The target is a bacterial HEPN domain-containing protein, of which the sequence shown may be a single domain.

Target sequence: MTSAYDRWSEQAHYDLKTAQAMMESGRYLYVLFCCQQSVEKMLKALIAQRTQEFPPRLHNLIRLADAAGIKLEEDMADFLRELSAYYIQTRYPEEIADLSSQVKDRAAQEILTKTEGVILWLSSMK

Starting minibinder sequence: SPELLTPEERRAVRQRIEQHAEAGDVSGLVDALEELFLRSDDPEAVAAFAARAARRHPKTAPVIRPVIQFHQ

Predicted structure:
Amino acid sequence: MTSAYDRWSEQAHYDLKTAQAMMESGRYLYVLFCCQQSVEKMLKALIAQRTQEFPPRLHNLIRLADAAGIKLEEDMADFLRELSAYYIQTRYPEEIADLSSQVKDRAAQEILTKTEGVILWLSSMK
Amino acid sequence: SPELLTPEERRAVRQRIEQHAEAGDVSGLVDALEELFLRSDDPEAVAAFAARAARRHPKTAPVIRPVIQFHQ
């Protein structure tokens, strides 16, 4: 039997793997989107494990971290706010052109590297 | 605004999606999926086709699923 934690965590790692593939393909908007989705699902895995309830239907990573009972240092909170903003921006076509102009190879790689660290950190809290 | 795909063009793009998925060609797969989403007036039908393609080509699900989600 696969636990709720295992189901959410598996999806989170698939999204991270996708972000890595999109980085190699130069698809930086998908890198941002998949990084946010990966962290969201990992937080939902922790919420499901810790509360034994279905996680909130939210995309805001700060609110999800709070629901999981996770204390965030300032730098981590800043990064999760940044990822949450990218997710919101990708929902609006008028924002996409600006976002694409701001996030290129180096910026996307930095975001991916930070996301990999966040996923490892969250996984350690199982 | 790109012109909508004709039924013949739509079938051709769908065939290219299957070919790229079979070959493991991520860049070609994303390009073809993007074309299908951008040049169709029925995004739900596109998403349904893409989901079926991911089931037929399980190794591509990590690429296809996020592209579907991105366009929803």

All structures and binding effects described here are computed predictions, not experimental measurements.

Candidate 1 introduces Val26Gly, Pro62Ala and Phe70Ala into the starting binder. Val26, in helix 2, grazes target Ser25. In helix 4, the Pro62 backbone hydrogen-bonds to target Thr18, while Phe70 packs against target Tyr30, Phe33 and Thr90 and makes a backbone hydrogen bond to Arg91. For these mutations, the model expects binding to fall. No reliable pose emerges, and removal of the Phe70 ring is a plausible but unisolated cause. The starting design remains the running best.

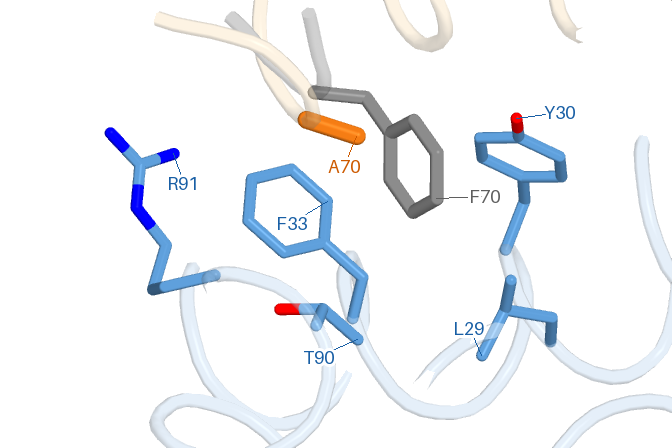
Phe70Ala near target Tyr30, Phe33 and Arg91, with the old side chain in gray, the new one in orange and target residues in blue. Throughout, dashed lines are the polar contacts of just the one model drawn; some don't hold up in repeat predictions, and the text doesn't count them.

Candidate 2 combines Pro62Gln, at the backbone contact with target Thr18, and Val67Tyr, at a helix 4 residue resting on target Tyr30. This variant is predicted to bind less avidly than the running best. It cannot be placed with confidence, so contacts offer no explanation, although tyrosine may be too bulky for the valine's space.

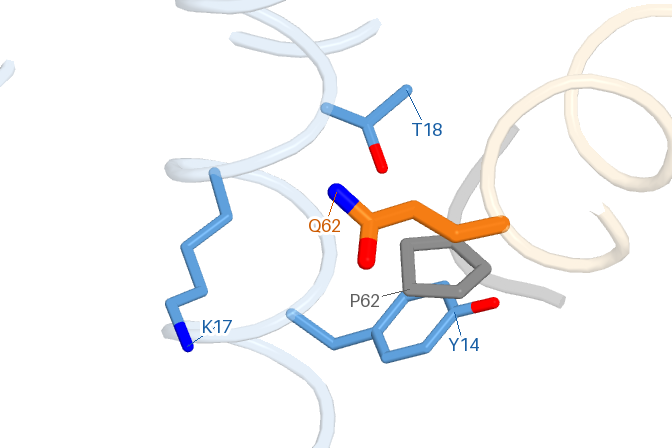
Pro62Gln beside target Tyr14, Lys17 and Thr18.

Candidate 3 carries Gln19Arg, Pro62Gly and Arg65His. Gln19, in helix 1, has no persistent target contact, Pro62 bonds to target Thr18, and Arg65 forms a salt bridge with target Asp15 while lying near the like-charged Lys41. The binder ends up with about the same predicted binding, and the running best stands. Arg19 stays clear and His65 only brushes target Tyr14, but Gly62 keeps the Thr18 bond, and both it and binder Ala61 gain backbone hydrogen bonds to Tyr14. These may offset the lost salt bridge.

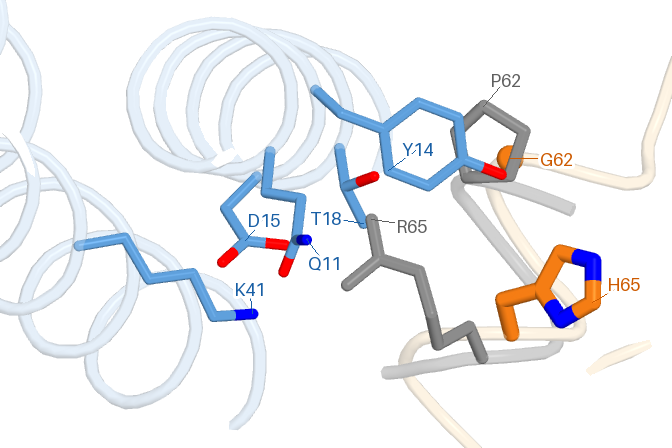
Pro62Gly and Arg65His with target Tyr14, Asp15, Thr18 and Lys41.

Candidate 4 makes Pro66Ala and Gln69Arg in helix 4, where Pro66 packs against target Thr18 and Cys34, and Gln69 against target Phe33. Its computed binding is much stronger than that of the running best. Ala66 lightly touches target Thr18, Met22, Tyr30, Phe33 and Cys34. Arg69 retains the Phe33 packing and forms a salt bridge with target Asp15, despite nearby Lys41, while binder Pro62 loses its Thr18 bond. The new charge pair and a small, helix-favoring alanine could both contribute. This becomes the running best, with both mutations carried forward.

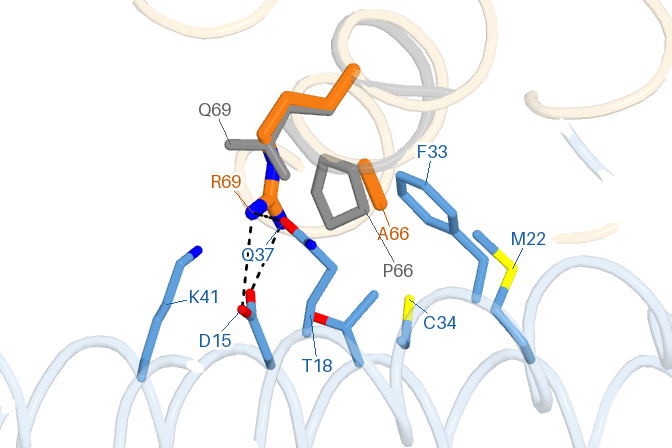
Gln69Arg and Pro66Ala among target Asp15, Thr18, Phe33, Cys34 and Lys41.

Candidate 5 comprises Val26Leu, Val67Ala and Arg69Ile. Val26 rests on target Ser25, Val67 on target Tyr30, and Arg69 spans target Asp15 and Phe33. Here the model expects binding to fall sharply. Leu26 lies against target Thr18 and Met22 instead, Ala67 scarcely reaches Tyr30, and Ile69 packs on Phe33 and Thr90 with no salt bridge. Binder Ser27 also loses its hydrogen bonds to target Arg27, and binder Glu34 its packing on Tyr30, suggesting that the whole binder shifts.

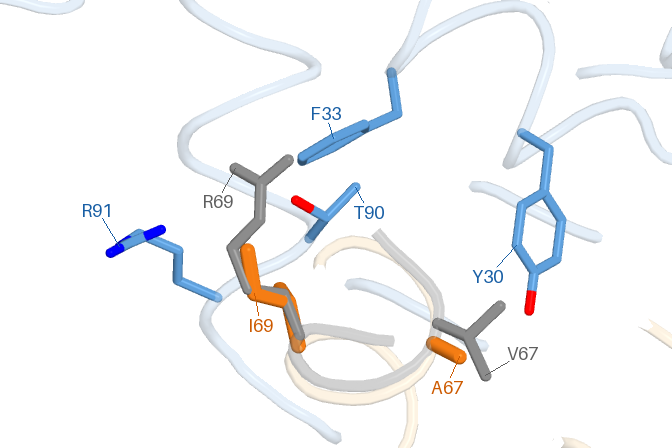
Arg69Ile and Val67Ala near target Tyr30, Phe33 and Thr90, with the earlier binder superposed on the new pose.

Candidate 6 has Ser27Ala, Asp31Met and Arg69Tyr. From helix 2, Ser27 hydrogen-bonds to target Arg27 through both backbone and side chain, and Asp31 forms a salt bridge with it; Arg69 pairs with target Asp15. The variant is expected to bind far less avidly than the running best. Ala27 and Met31 merely skim Arg27, Tyr69 keeps only the packing on target Phe33, and binder Phe70 loses contact with target Ile96. Removing polar partners from two charged target residues probably accounts for the decline.

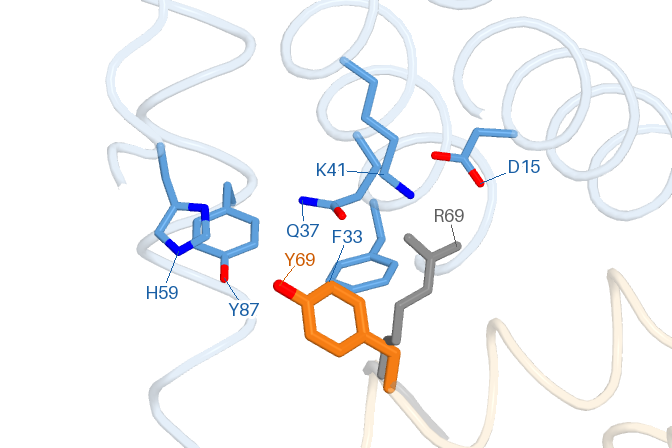
Arg69Tyr with target Asp15, Phe33, Gln37 and Lys41.

Candidate 7 applies Ser27Gly and Asp31Leu to the same pair of binder residues that hold target Arg27. The binder ends up binding much worse in the prediction. Gly27 only grazes target Ser25, and Leu31 lies against Arg27 without complementing its charge. Since binder Arg69 is unchanged, disturbing this polar site appears costly in itself.

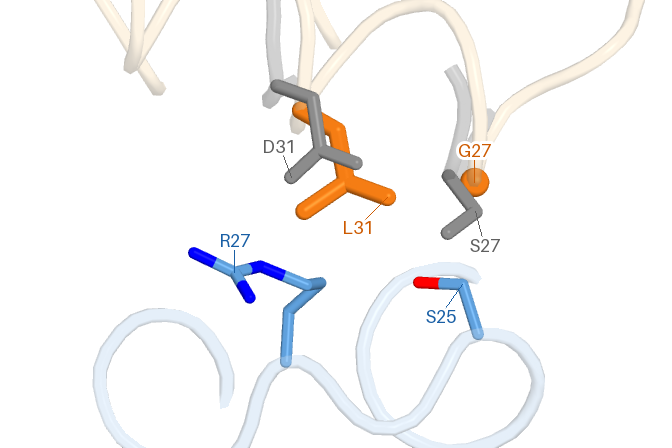
Ser27Gly and Asp31Leu facing target Ser25 and Arg27.

Candidate 8 pairs Pro62Ala with Ala66Thr. Pro62 now packs against target Tyr14, and Ala66 sits loosely over the patch around target Met22 and Phe33. Predicted binding is on par with that of the running best, which is retained. Ala62 just touches target Thr18, while Thr66 packs on Thr18, Met22, Phe33 and Cys34. There seems to be room for a modest side chain at position 66, though the pair brings no net gain.

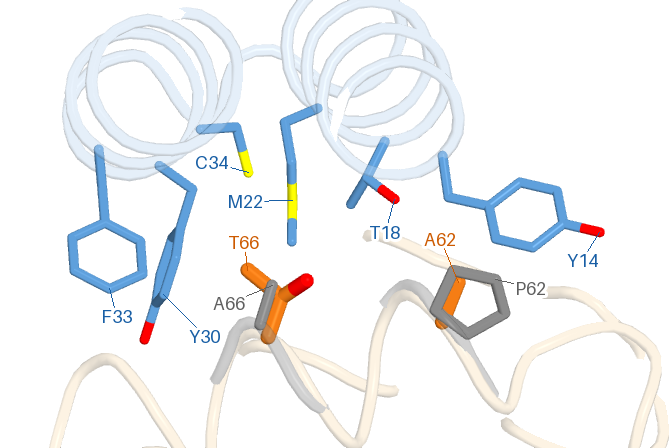
Ala66Thr and Pro62Ala with target Tyr14, Thr18, Met22, Phe33 and Cys34.

Candidate 9 introduces Ser27Tyr and Pro62Thr, replacing residues that hydrogen-bond to target Arg27 and pack on target Tyr14, respectively. For this pair, the model expects a steep drop in binding. Thr62 hydrogen-bonds to target Thr18. Tyr27 packs against target Ser25 and Arg27 and keeps the backbone bond, but not the side-chain one, and the salt bridge to Arg27 passes from binder Asp31 to Glu34. Added packing may be a poor substitute for the serine's short hydrogen bond.

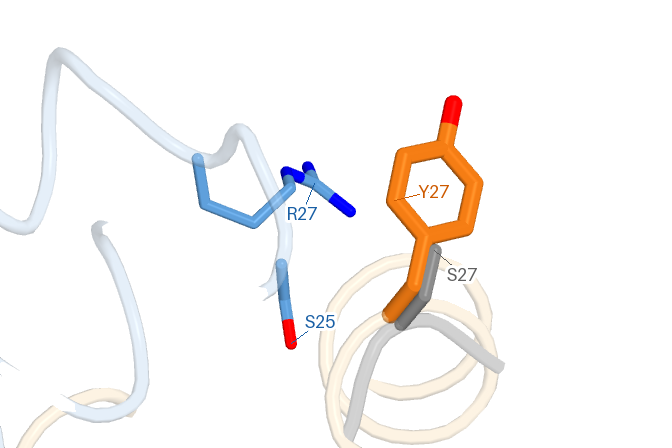
Ser27Tyr beside target Ser25 and Arg27.

Candidate 10 carries Val30Thr and Ala66Arg. Val30, in helix 2, packs among target Met22, Arg27 and Tyr30, and Ala66 lightly contacts the adjoining surface. The variant is predicted to bind much less avidly than the running best. No dependable pose is found. Both mutations put polar groups into a largely nonpolar contact, and arginine may also be too long to fit.

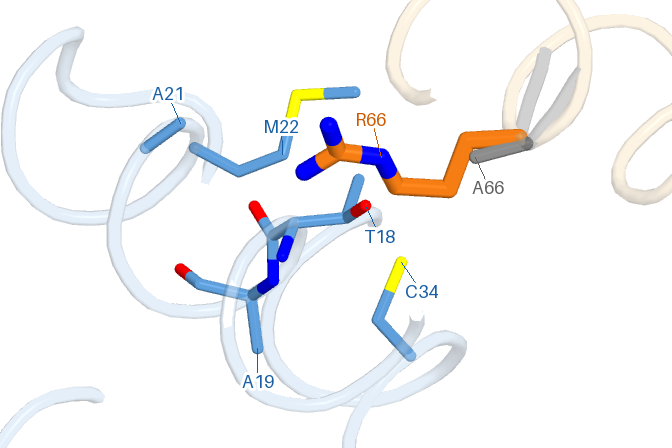
Ala66Arg near target Thr18, Met22 and Cys34, with the variant superposed on the earlier design's pose.

Candidate 11 combines Ala51Ser, Val63Pro and His71Phe. Ala51, in helix 3, makes no lasting target contact; in helix 4, Val63 packs on target Met22 and His71 hydrogen-bonds to target Tyr30. The binder ends up with better predicted binding. Ser51 remains off the interface, Pro63 keeps the Met22 contact, and Phe71 packs on target Ile96. Binder Pro2 and Leu38 reach target Pro93 and binder Glu34 gains a salt bridge to target Arg27, while binder Phe70 leaves target Thr90. Broader nonpolar contact around Pro93 and Ile96 may explain the gain. All three mutations pass into the new running best.

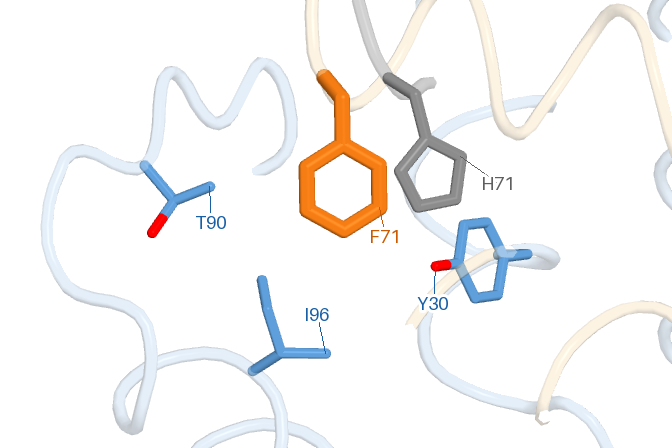
His71Phe with target Tyr30, Thr90 and Ile96.

Candidate 12 makes Glu34Asp and Ala66Met. Glu34 pairs with target Arg27 and both hydrogen-bonds to and packs on target Tyr30, while Ala66 lightly touches target Thr18, Met22, Phe33 and Cys34. Modelled binding is far weaker than that of the running best. Asp34 keeps the polar bonds but not the packing, and Met66 presses against alanine's former neighbors. The binder also loses its contacts with target Pro93 and the Ser27 side-chain bond to Arg27. Methionine may wedge the partners apart, although the shorter acid could share responsibility.

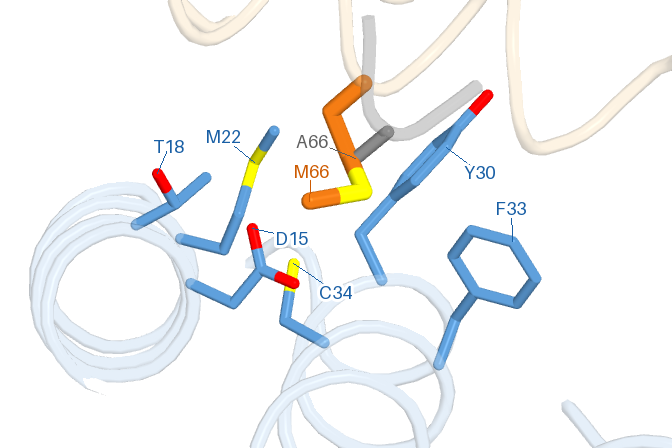
Ala66Met against target Thr18, Met22, Phe33 and Cys34.

Candidate 13 has Phe70Ser and Phe71Met. Phe70 nestles among target Leu29, Tyr30, Phe33, Ile88 and Ile96, and Phe71 also touches Ile96. The model expects binding to fall substantially. Ser70 retains Phe33 and Ile88 and makes a backbone-to-backbone hydrogen bond with target Thr90, while Met71 packs on target Arg91 and bonds to it through the backbone. These bonds apparently cannot replace aromatic rings on a hydrophobic surface.

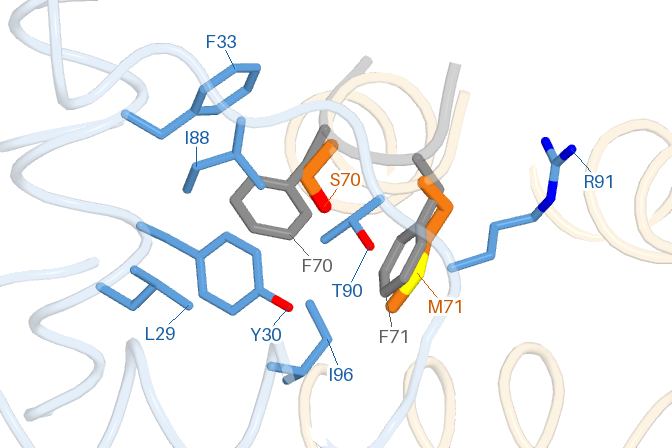
Phe70Ser and Phe71Met with target Tyr30, Phe33, Thr90, Arg91 and Ile96.

Candidate 14 comprises Ser27Glu, Arg65Ile and Arg69Lys. Ser27 bonds to target Arg27; in the current model, Arg65 hydrogen-bonds to target Tyr14 and Arg69 packs on target Phe33 near Lys41. The variant is expected to bind far less avidly than the running best. Glu27 forms no salt bridge with Arg27 despite its opposite charge, Ile65 only brushes Tyr14, and Lys69 keeps arginine's contacts. The hydrogen bonds lost at positions 27 and 65 are the more evident explanation.

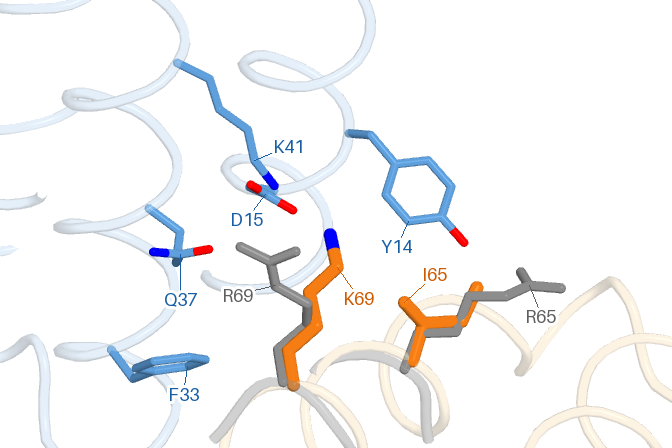
Arg69Lys and Arg65Ile near target Tyr14, Asp15, Phe33 and Lys41.

Candidate 15 introduces Val30Glu and Phe70Gln, at residues that both pack on target Tyr30 and its nonpolar neighbors. Predicted binding ends up much worse. The model settles on no clear pose, but burying a charge and an amide in place of hydrophobic side chains would probably cost hydration with little return.

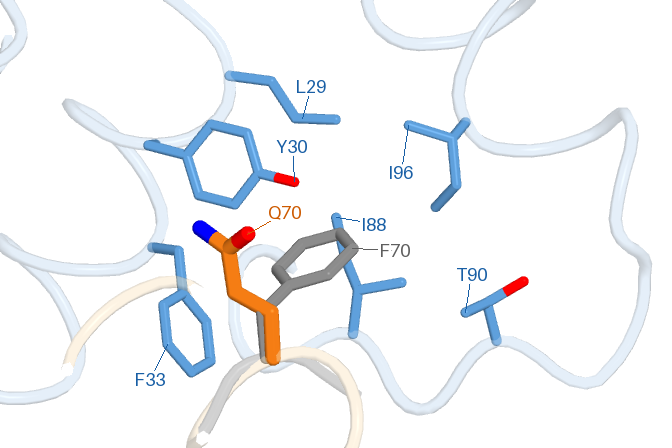
Phe70Gln among target Leu29, Tyr30, Phe33 and Ile96, with the variant superposed on the earlier design's pose.

Candidate 16 pairs Asp31Glu, at a salt bridge to target Arg27, with Pro63Met, at a contact with target Met22. Its computed binding matches that of the running best, which stays in place. Glu31 scarcely touches Arg27 and binder Ser27 loses its backbone bond, whereas Met63 packs on target Ala21 as well as Met22. The extra packing may compensate, or the remaining bonds from the Ser27 side chain and binder Glu34 may suffice to hold Arg27.

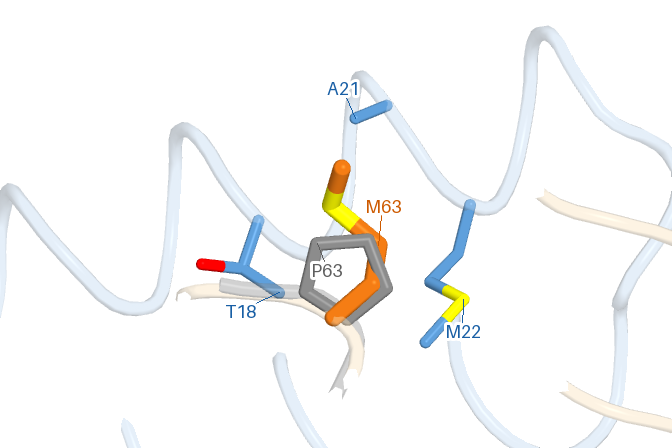
Pro63Met beside target Thr18, Ala21 and Met22.

Candidate 17 carries Ser27Trp and Pro62Phe. Ser27 hydrogen-bonds to target Arg27, and Pro62 rests on target Tyr14 and Thr18. For these mutations, the model expects a large fall in binding. Trp27 packs on target Gly26 and Arg27 with only the backbone bond preserved, and Phe62 adds contact with target Lys17. Binder Phe70 regains target Thr90, but binder Pro2 and Leu38 withdraw from the target's Pro93–Ile96 region. Besides costing the serine's hydrogen bond, the bulky rings may tilt the binder.

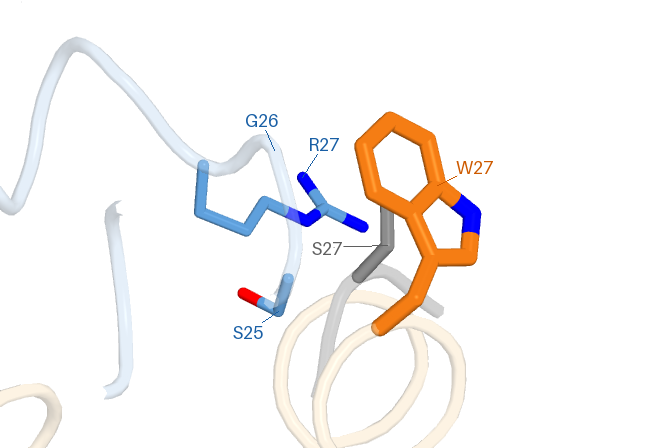
Ser27Trp with target Ser25, Gly26 and Arg27.

Candidate 18 applies Val30Leu and Phe70Gly to the hydrophobic residues flanking target Tyr30. The variant is predicted to bind much less avidly than the running best. No trustworthy pose results. Glycine would leave the Phe70 site empty and leucine might crowd the Val30 site, but their effects cannot be separated.

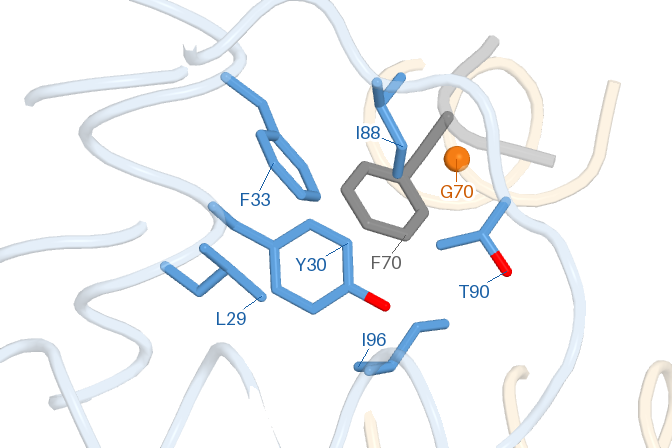
Phe70Gly among target Leu29, Tyr30, Phe33 and Ile96, with the variant superposed on the earlier design's pose.

Candidate 19 combines Leu38Tyr and Pro62Gly. Leu38, in helix 2, packs on target Pro93 and Ile96, and Pro62 on target Tyr14 and Thr18. The binder ends up binding better in the prediction. Gly62 makes a backbone hydrogen bond to Tyr14, as in candidate 3, and binder Pro63 gains packing on Thr18. Tyr38 only grazes Ile96, while binder Pro2 and Phe71 lose their contacts with Pro93 and Ile96, respectively. Glycine may let helix 4 sit closer, though the contacts do not fully explain the gain. Both mutations are kept.

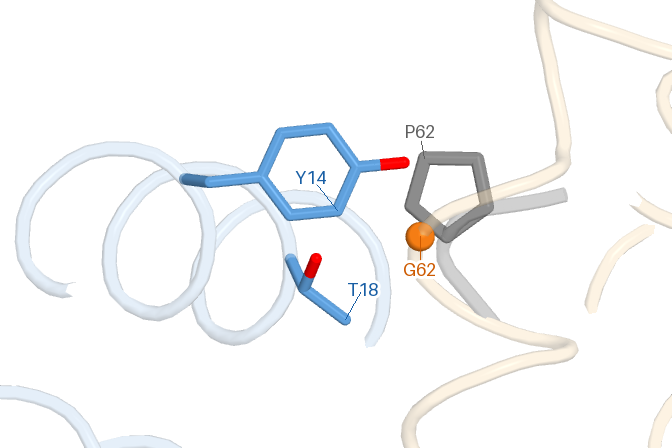
Pro62Gly beside target Tyr14 and Thr18.

Candidate 19 is the best design overall, with a confidently modelled interface and far stronger predicted binding than the start. It carries Leu38Tyr, Ala51Ser, Pro62Gly, Val63Pro, Pro66Ala, Gln69Arg and His71Phe.

Final sequence: SPELLTPEERRAVRQRIEQHAEAGDVSGLVDALEELFYRSDDPEAVAAFASRAARRHPKTAGPIRAVIRFFQ

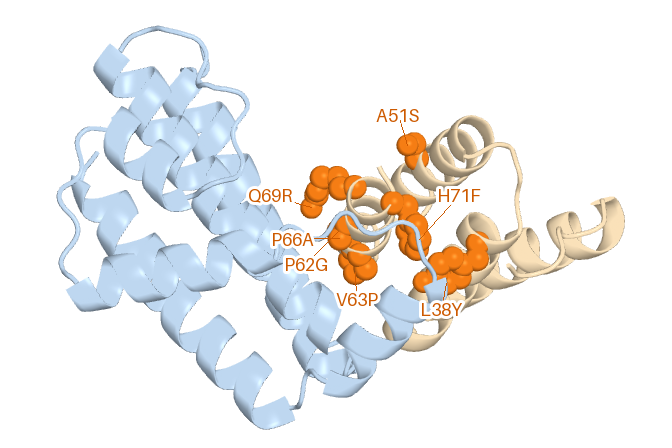
The final complex, with the target in pale blue, the binder in pale orange and side chains that differ from the start as orange spheres.

The predictions favor a binder whose helices 2 and 4 cover the nonpolar surface around target Met22, Tyr30 and Phe33, with a large aromatic at binder position 70 and compact hydrophobic residues such as valine at 30 and 67. Target Arg27 is best met by binder Ser27, supported by Asp31 and Glu34, the latter also engaging Tyr30. Arginine is favored at binder position 69, where it can lie on target Phe33 and reach Asp15. Small residues suit the approach to target Tyr14 and Thr18, namely glycine at binder position 62 and alanine or threonine at 66, while 63 accepts proline or methionine and Arg65 adds a hydrogen bond to Tyr14. Although no mutation is tested alone, the predictions consistently disfavor designs that replace Ser27, put polar residues at 30 or 70, remove the Phe70 ring, give up Arg69 or place a long side chain at 66.